Substitutions in a minibinder against a DUF3426 domain

The surface this binder covers is a patch of beta strands and neighboring loops, where aromatic and small nonpolar side chains lie among charged ones. It belongs to a DUF3426 domain-containing protein from a Myxococcales bacterium. All structures and outcomes here are computed, so each verdict on binding is an in silico prediction rather than a measurement.

Target sequence: MRRCYARERLVDQFPVFGEDGFSKVGGLGPDAFRITLYRDAELASAAVDTTEIPGSPGEYRLGFTPDAAGIWEVEIAYVAGRQVYAEQYEVIEPVVVGSSRPPGQG

Starting binder, 77 residues: DIIDEVVKFLRSLGVKVIHVEKFKRNVYYALEIDGKIEMLILLLDDDGRILRIFYTDEKIGKKIAKKFGVPEKAVKN

The predicted pose of the binder on its target:
Amino acid sequence: MRRCYARERLVDQFPVFGEDGFSKVGGLGPDAFRITLYRDAELASAAVDTTEIPGSPGEYRLGFTPDAAGIWEVEIAYVAGRQVYAEQYEVIEPVVVGSSRPPGQG
Amino acid sequence: DIIDEVVKFLRSLGVKVIHVEKFKRNVYYALEIDGKIEMLILLLDDDGRILRIFYTDEKIGKKIAKKFGVPEKAVKN
Repeated sequence: MRRCYARERLVDQFPVFGEDGFSKVGGLGPDAFRITLYRDAELASAAVDTTEIPGSPGEYRLGFTPDAAGIWEVEIAYVAGRQVYAEQYEVIEPVVVGSSRPPGQG
Repeated sequence: DIIDEVVKFLRSLGVKVIHVEKFKRNVYYALEIDGKIEMLILLLDDDGRILRIFYTDEKIGKKIAKKFGVPEKAVKN
């Protein structure tokens, strides 16, 4: 499972296969996909964008910014082809450098 | 491996497996059932176990879930 930071843009890559299960389908815009996003198994409302990778027909990049730590899951359904790409991400809070507490008395 | 075990099980059910494709942790099975192509898609964990099942044929999807011990909440059409 890939580890990512909260409030940082997360990017991943996925293919779209046609009805034969192996031929890639190029030329799809965002309307070809129905995207569902979960955080800790509950629906999440972050916007997910998709873009076909230049020079690689049928391969797409997804991106979104998770707003909280948790186990996030994306499901990207290709509506016409009855296909789903699914992945999980472990989103953690970035480590805070420095402390708001005063030093101990010494 | 889990990919081959799923093929073996599908064939034991009389299902024709047209093609199998893996991309990262996703496995795509193109199946022929009653003259139609149906899809079975698995999301695997890092140890190669089945985390999610996505299907277009409910009967096959449920049988895979039962055979490989995948809970109902992880199975989706």

Each candidate is made from the parent sequence, the best design so far, and compared with it. Substitutions are always in the binder, and target residues are labeled as such.

The first candidate is N26Q. In the binder's second strand, N26 rests against target Y85 and hydrogen-bonds to the backbone of target A86. Predicted binding is reduced. Glutamine keeps both interactions, while binder F23 loses target Y85 and other contacts shift, so the longer amide may disturb its neighbors.

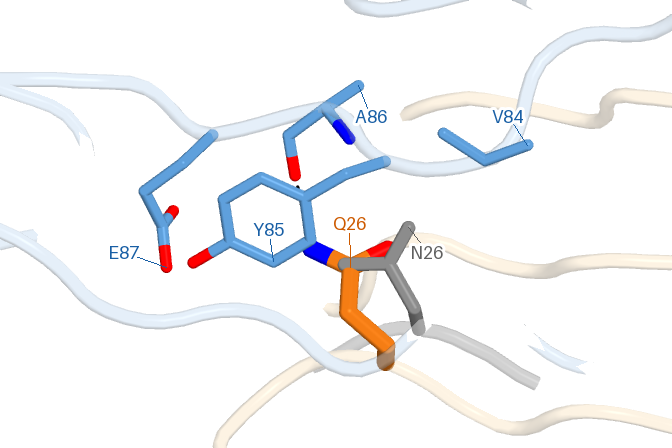
N26Q near target V84, Y85, A86 and E87, with the old side chain gray, the new one orange and target residues blue. Each close-up shows one of several predicted models, with close polar atoms joined by dashes; a bond that most other predictions lack is treated as absent in the text.

R25W changes a loop arginine that forms a salt bridge with target E87. The predicted effect is negative. Tryptophan only grazes the glutamate, and an uncharged ring probably cannot make up for the lost charge pair.

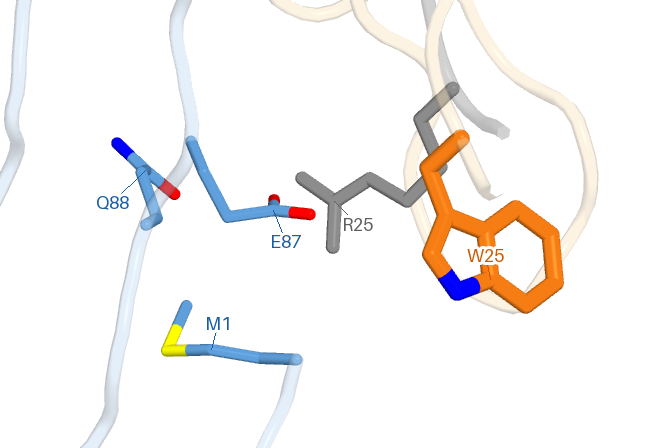
R25W with target M1, E87 and Q88.

E21S/T56A alters E21, which lies against target F17 from the first strand, and T56, a loop residue touching target R82. The pair is predicted to improve binding and becomes the parent sequence. S21 keeps the F17 contact and adds a hydrogen bond to the backbone of target G21, while A56 hardly reaches R82. A small, neutral side chain may suit the nearby acidic target loop, though neither substitution is tested alone.

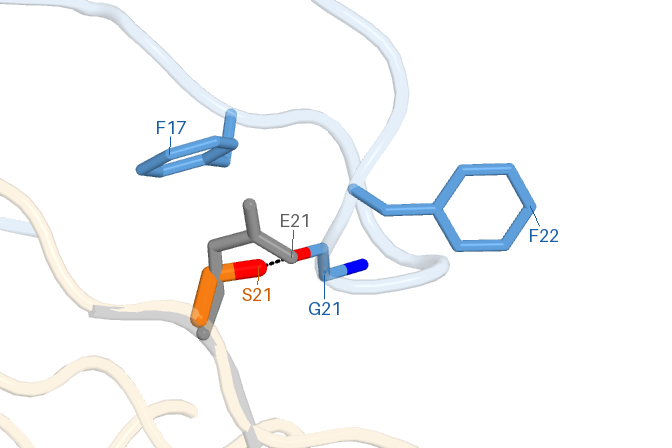
E21S with target F17, G21 and F22.

In H19Y/M39H, the first-strand histidine touches target G21 and F22, and the third-strand methionine brushes target G18, R82 and Q83. Predicted binding is sharply reduced. Y19 hydrogen-bonds to the G21 backbone but leaves F22, and H39 meets target E19. The lost aromatic contact is a plausible cause, but this candidate cannot separate the substitutions.

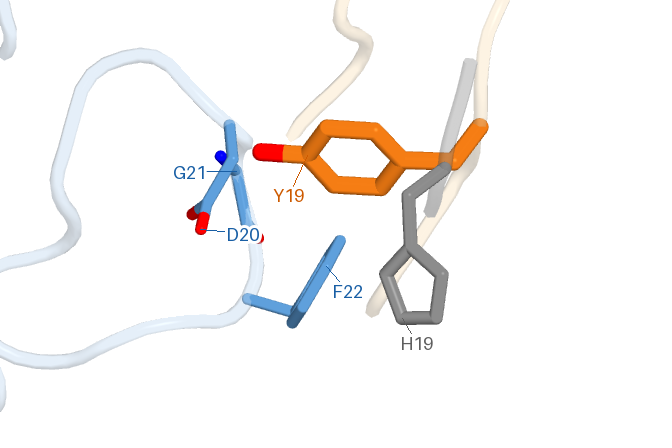
H19Y with target D20, G21 and F22.

K24H/Y28I replaces a loop lysine paired with target D12 and a second-strand tyrosine lying against target F17. It is computed to be strongly unfavorable. H24 trades the salt bridge for a hydrogen bond to target Y85, and I28 still touches F17. Losing the charge, the ring or both could be responsible.

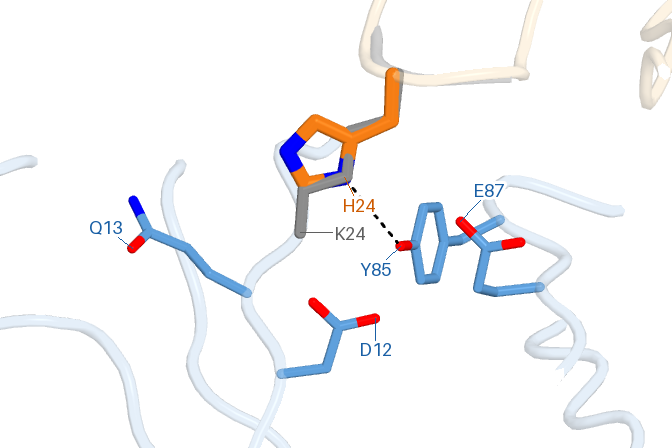
K24H with target D12, Q13, Y85 and E87.

K24T/R52A changes the same partner of target D12, along with a fourth-strand arginine paired with target E73. The predicted effect is large and negative. Neither new residue holds a firm contact, and the binder also loses its E38 salt bridge to target R82 and its L51 contact with target Q88. Positive charge facing these acids probably matters, though each position's share is unknown.

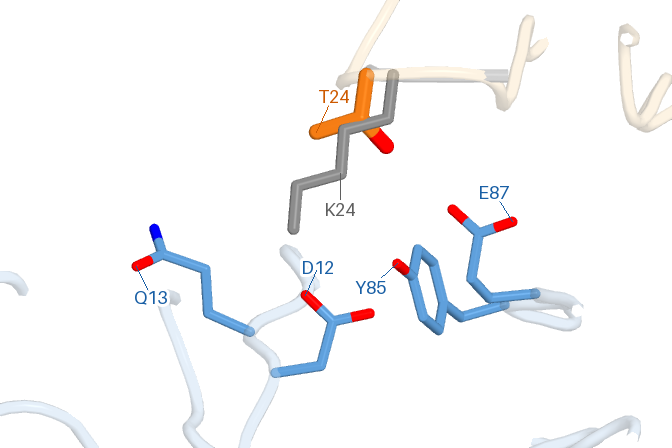
K24T with target D12, Q13, Y85 and E87.

M39H now comes alone, at the methionine that skims target G18, R82 and Q83. Predicted binding is essentially unchanged, and the parent sequence stays. Histidine gains a hydrogen bond to the backbone of target G81 and leans on Q83, without evident benefit. This points to H19Y as the likelier problem in the earlier pair.

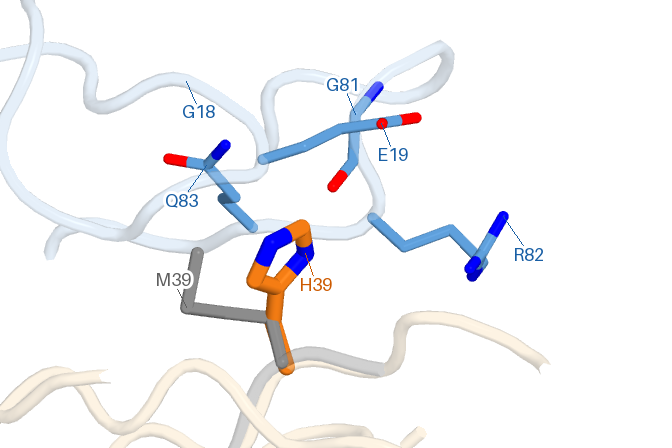
M39H with target G18, E19, G81, R82 and Q83.

E38L replaces the third-strand glutamate that pairs with target R82. The predicted effect is about neutral, so it is not kept. Leucine makes no lasting contact, but binder Y55 now reaches target A77, R82 and Q83. Either that compensates or the salt bridge contributes little.

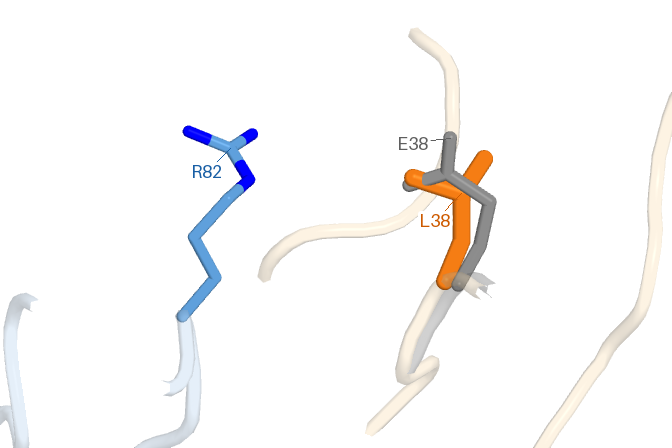
E38L with target R82.

N26M revisits the asparagine that touches target Y85 and bonds to the target A86 backbone. Predicted binding is improved, and this is the new parent sequence. Methionine gives up the hydrogen bond and lies along target V84, Y85 and A86, while binder K24 and Y28 gain hydrogen bonds to the target backbone. Since glutamine is similar in length and fared poorly, nonpolar character is the likely advantage.

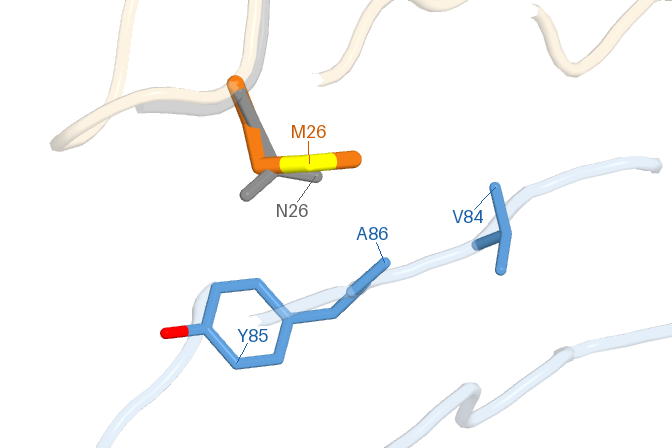
N26M with target V84, Y85 and A86.

H19Y by itself changes the histidine resting on target F22. It is predicted to impair binding severely. Tyrosine sits against target D20 and G21 instead, bonding to the G21 backbone, and binder I37 loses target E19. The larger ring apparently cannot take histidine's place beside F22, and the new hydrogen bond does not seem to repay the loss.

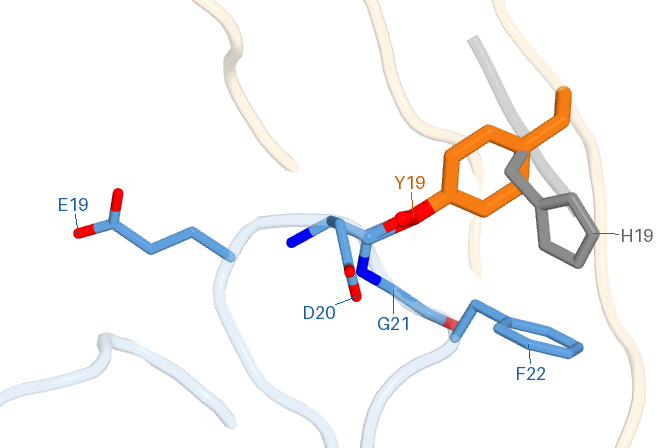
H19Y with target E19, D20, G21 and F22.

H19Y/M39H is then tried on the current parent sequence, where H19 touches target F22 and M39 lightly meets target G18, E19, R82 and Q83. Predicted binding is reduced. Y19 again favors target G21 over F22, H39 makes only faint contact, and binder S21 and I37 lose their hold on that target loop. The contacts do not explain why the penalty is milder than for H19Y alone.

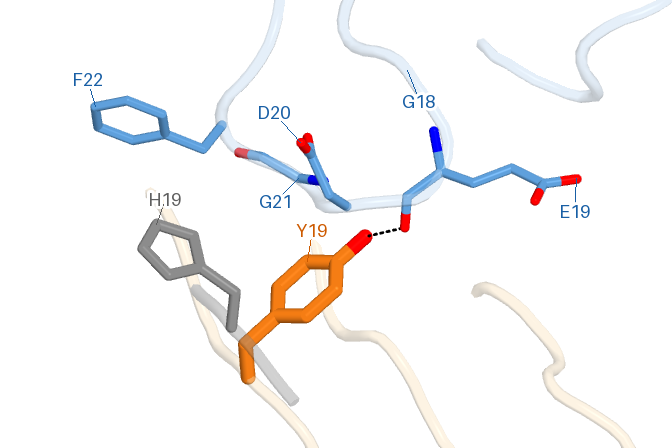
H19Y with target G18, E19, D20, G21 and F22.

I41M changes a third-strand isoleucine that sits against target Q83 and V84. It is computed to be favorable and joins the parent sequence. Methionine keeps both partners, and binder L43 gains target E87, although the backbone hydrogen bonds from K24 and Y28 disappear, as does M26's contact with V84. A flexible, unbranched chain may fit better here, but the contacts give no clear reason.

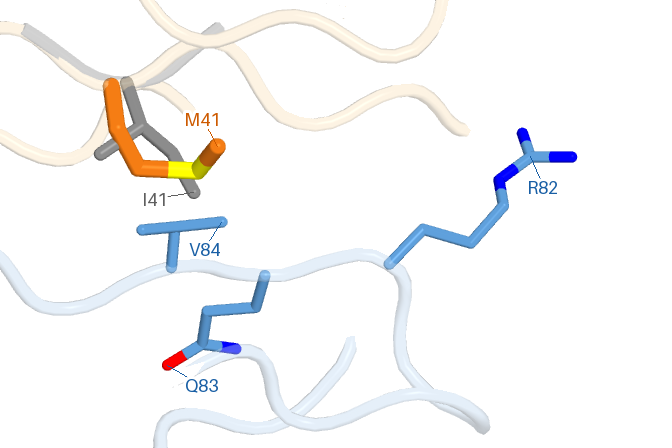
I41M with target R82, Q83 and V84.

Further along that strand, L43V replaces a leucine covering target A86 and E87. The predicted effect is negative. Valine scarcely reaches A86, and binder L51 comes away from target Q88. The shorter side chain probably leaves a gap over the small alanine.

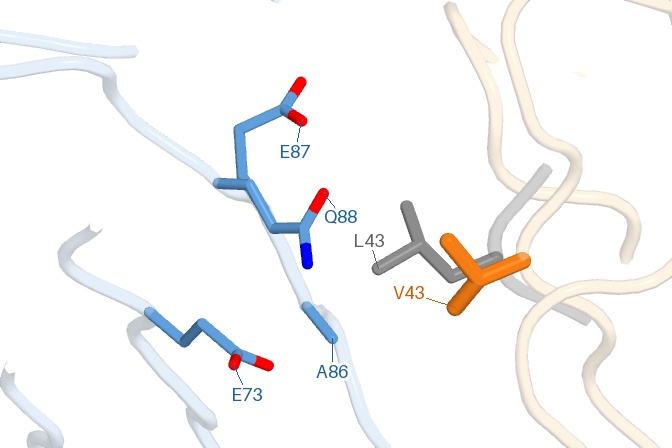
L43V with target E73, A86, E87 and Q88.

I37D/M41Y alters two third-strand residues, I37 against target E19 and M41 against target Q83 and V84. Predicted binding is greatly reduced. D37 puts a negative charge close to the glutamate, and Y41 leaves V84 for target R82, hydrogen-bonding to the Q83 backbone. Both repulsion and lost nonpolar contact may contribute.

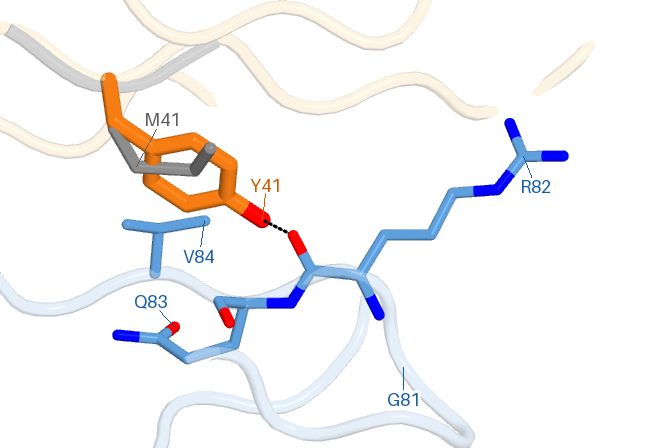
M41Y with target G81, R82, Q83 and V84.

M41L changes only the methionine spanning target Q83 and V84. It is predicted to impair binding. Leucine keeps Q83 but misses V84, which both isoleucine and methionine reach. Shape therefore seems to matter even among similarly nonpolar residues.

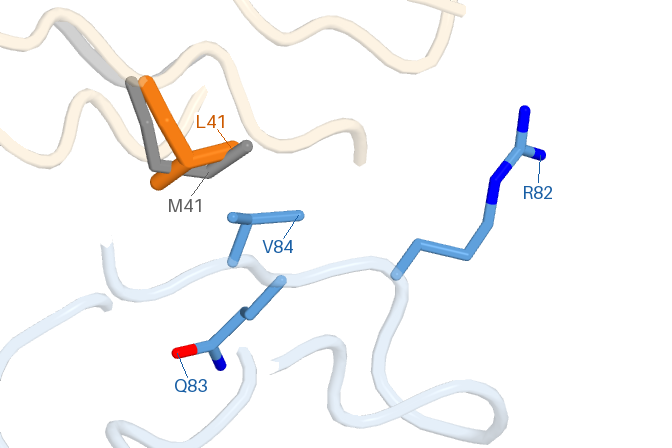
M41L with target R82, Q83 and V84.

F23M/L43F replaces the first-strand phenylalanine nestled among target Q13, F14, P15 and Y85, and the leucine on target A86 and E87. The combination is computed to be unfavorable. M23 retains only P15. F43 extends to target Q88, but binder L51 loses that residue. Removing the ring at 23 is a likely cost, though crowding at 43 cannot be excluded.

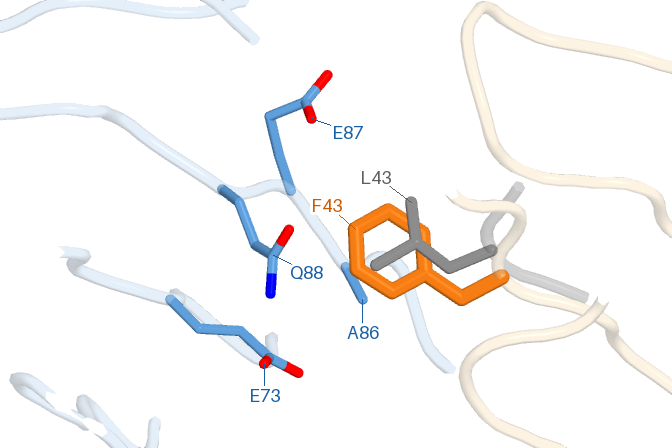
L43F with target E73, A86, E87 and Q88.

I37Y changes the isoleucine beside target E19. Predicted binding is about the same, and the parent sequence is retained. Tyrosine makes the same contact, suggesting room for uncharged side chains of different sizes.

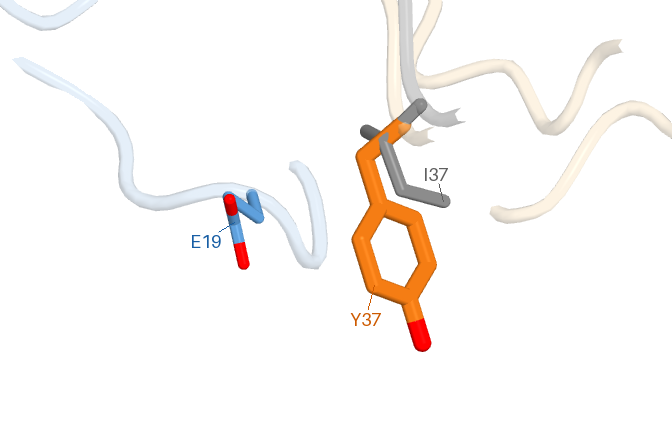
I37Y with target E19.

Y28H replaces the tyrosine that bridges target F17 and Q83. Predicted binding is reduced. Histidine keeps F17 but loses Q83, which binder M39 now touches. The smaller ring is probably too short to span both.

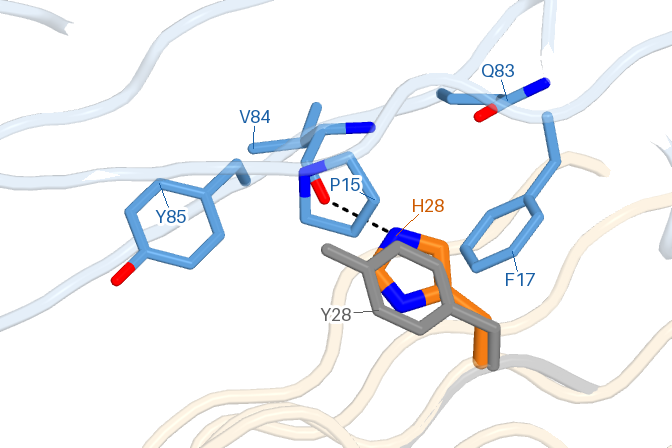
Y28H with target P15, F17, Q83, V84 and Y85.

The best design overall carries E21S/N26M/I41M/T56A. Its predicted binding is greatly improved over the start, and its interface is modelled with confidence.

Final binder: DIIDEVVKFLRSLGVKVIHVSKFKRMVYYALEIDGKIEMLMLLLDDDGRILRIFYADEKIGKKIAKKFGVPEKAVKN

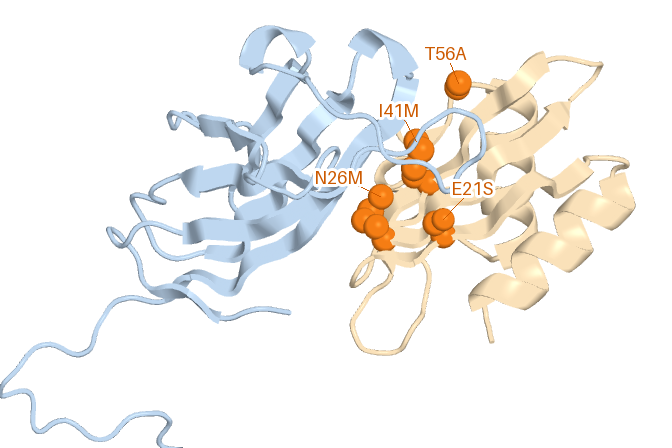
The final complex, with the target pale blue, the binder pale orange and the side chains that differ from the start as orange spheres.

For this target, the predictions favor well-fitted nonpolar side chains along its strand from Q83 to E87: methionine at binder positions 26 and 41, and leucine at 43. They favor histidine at 19 against target F22 and tyrosine at 28 across target F17 and Q83. Binder F23, in the patch around target P15, and F54, on target E75, V84 and A86, also carry the modelled interface, though F23 is changed only in a pair and F54 never.

Positive charges at binder positions 24, 25 and 52 complement target D12, E87 and E73, with the clearest evidence for R25. Serine at 21 and alanine at 56 are favored together, while positions 37, 38 and 39 tolerate the uncharged replacements tried. The predictions argue against tyrosine at 19, glutamine at 26, smaller side chains at 28 or 43, shapes at 41 that miss target V84, and probably an acid beside target E19. A new hydrogen bond alone is a poor guide to predicted improvement on this surface.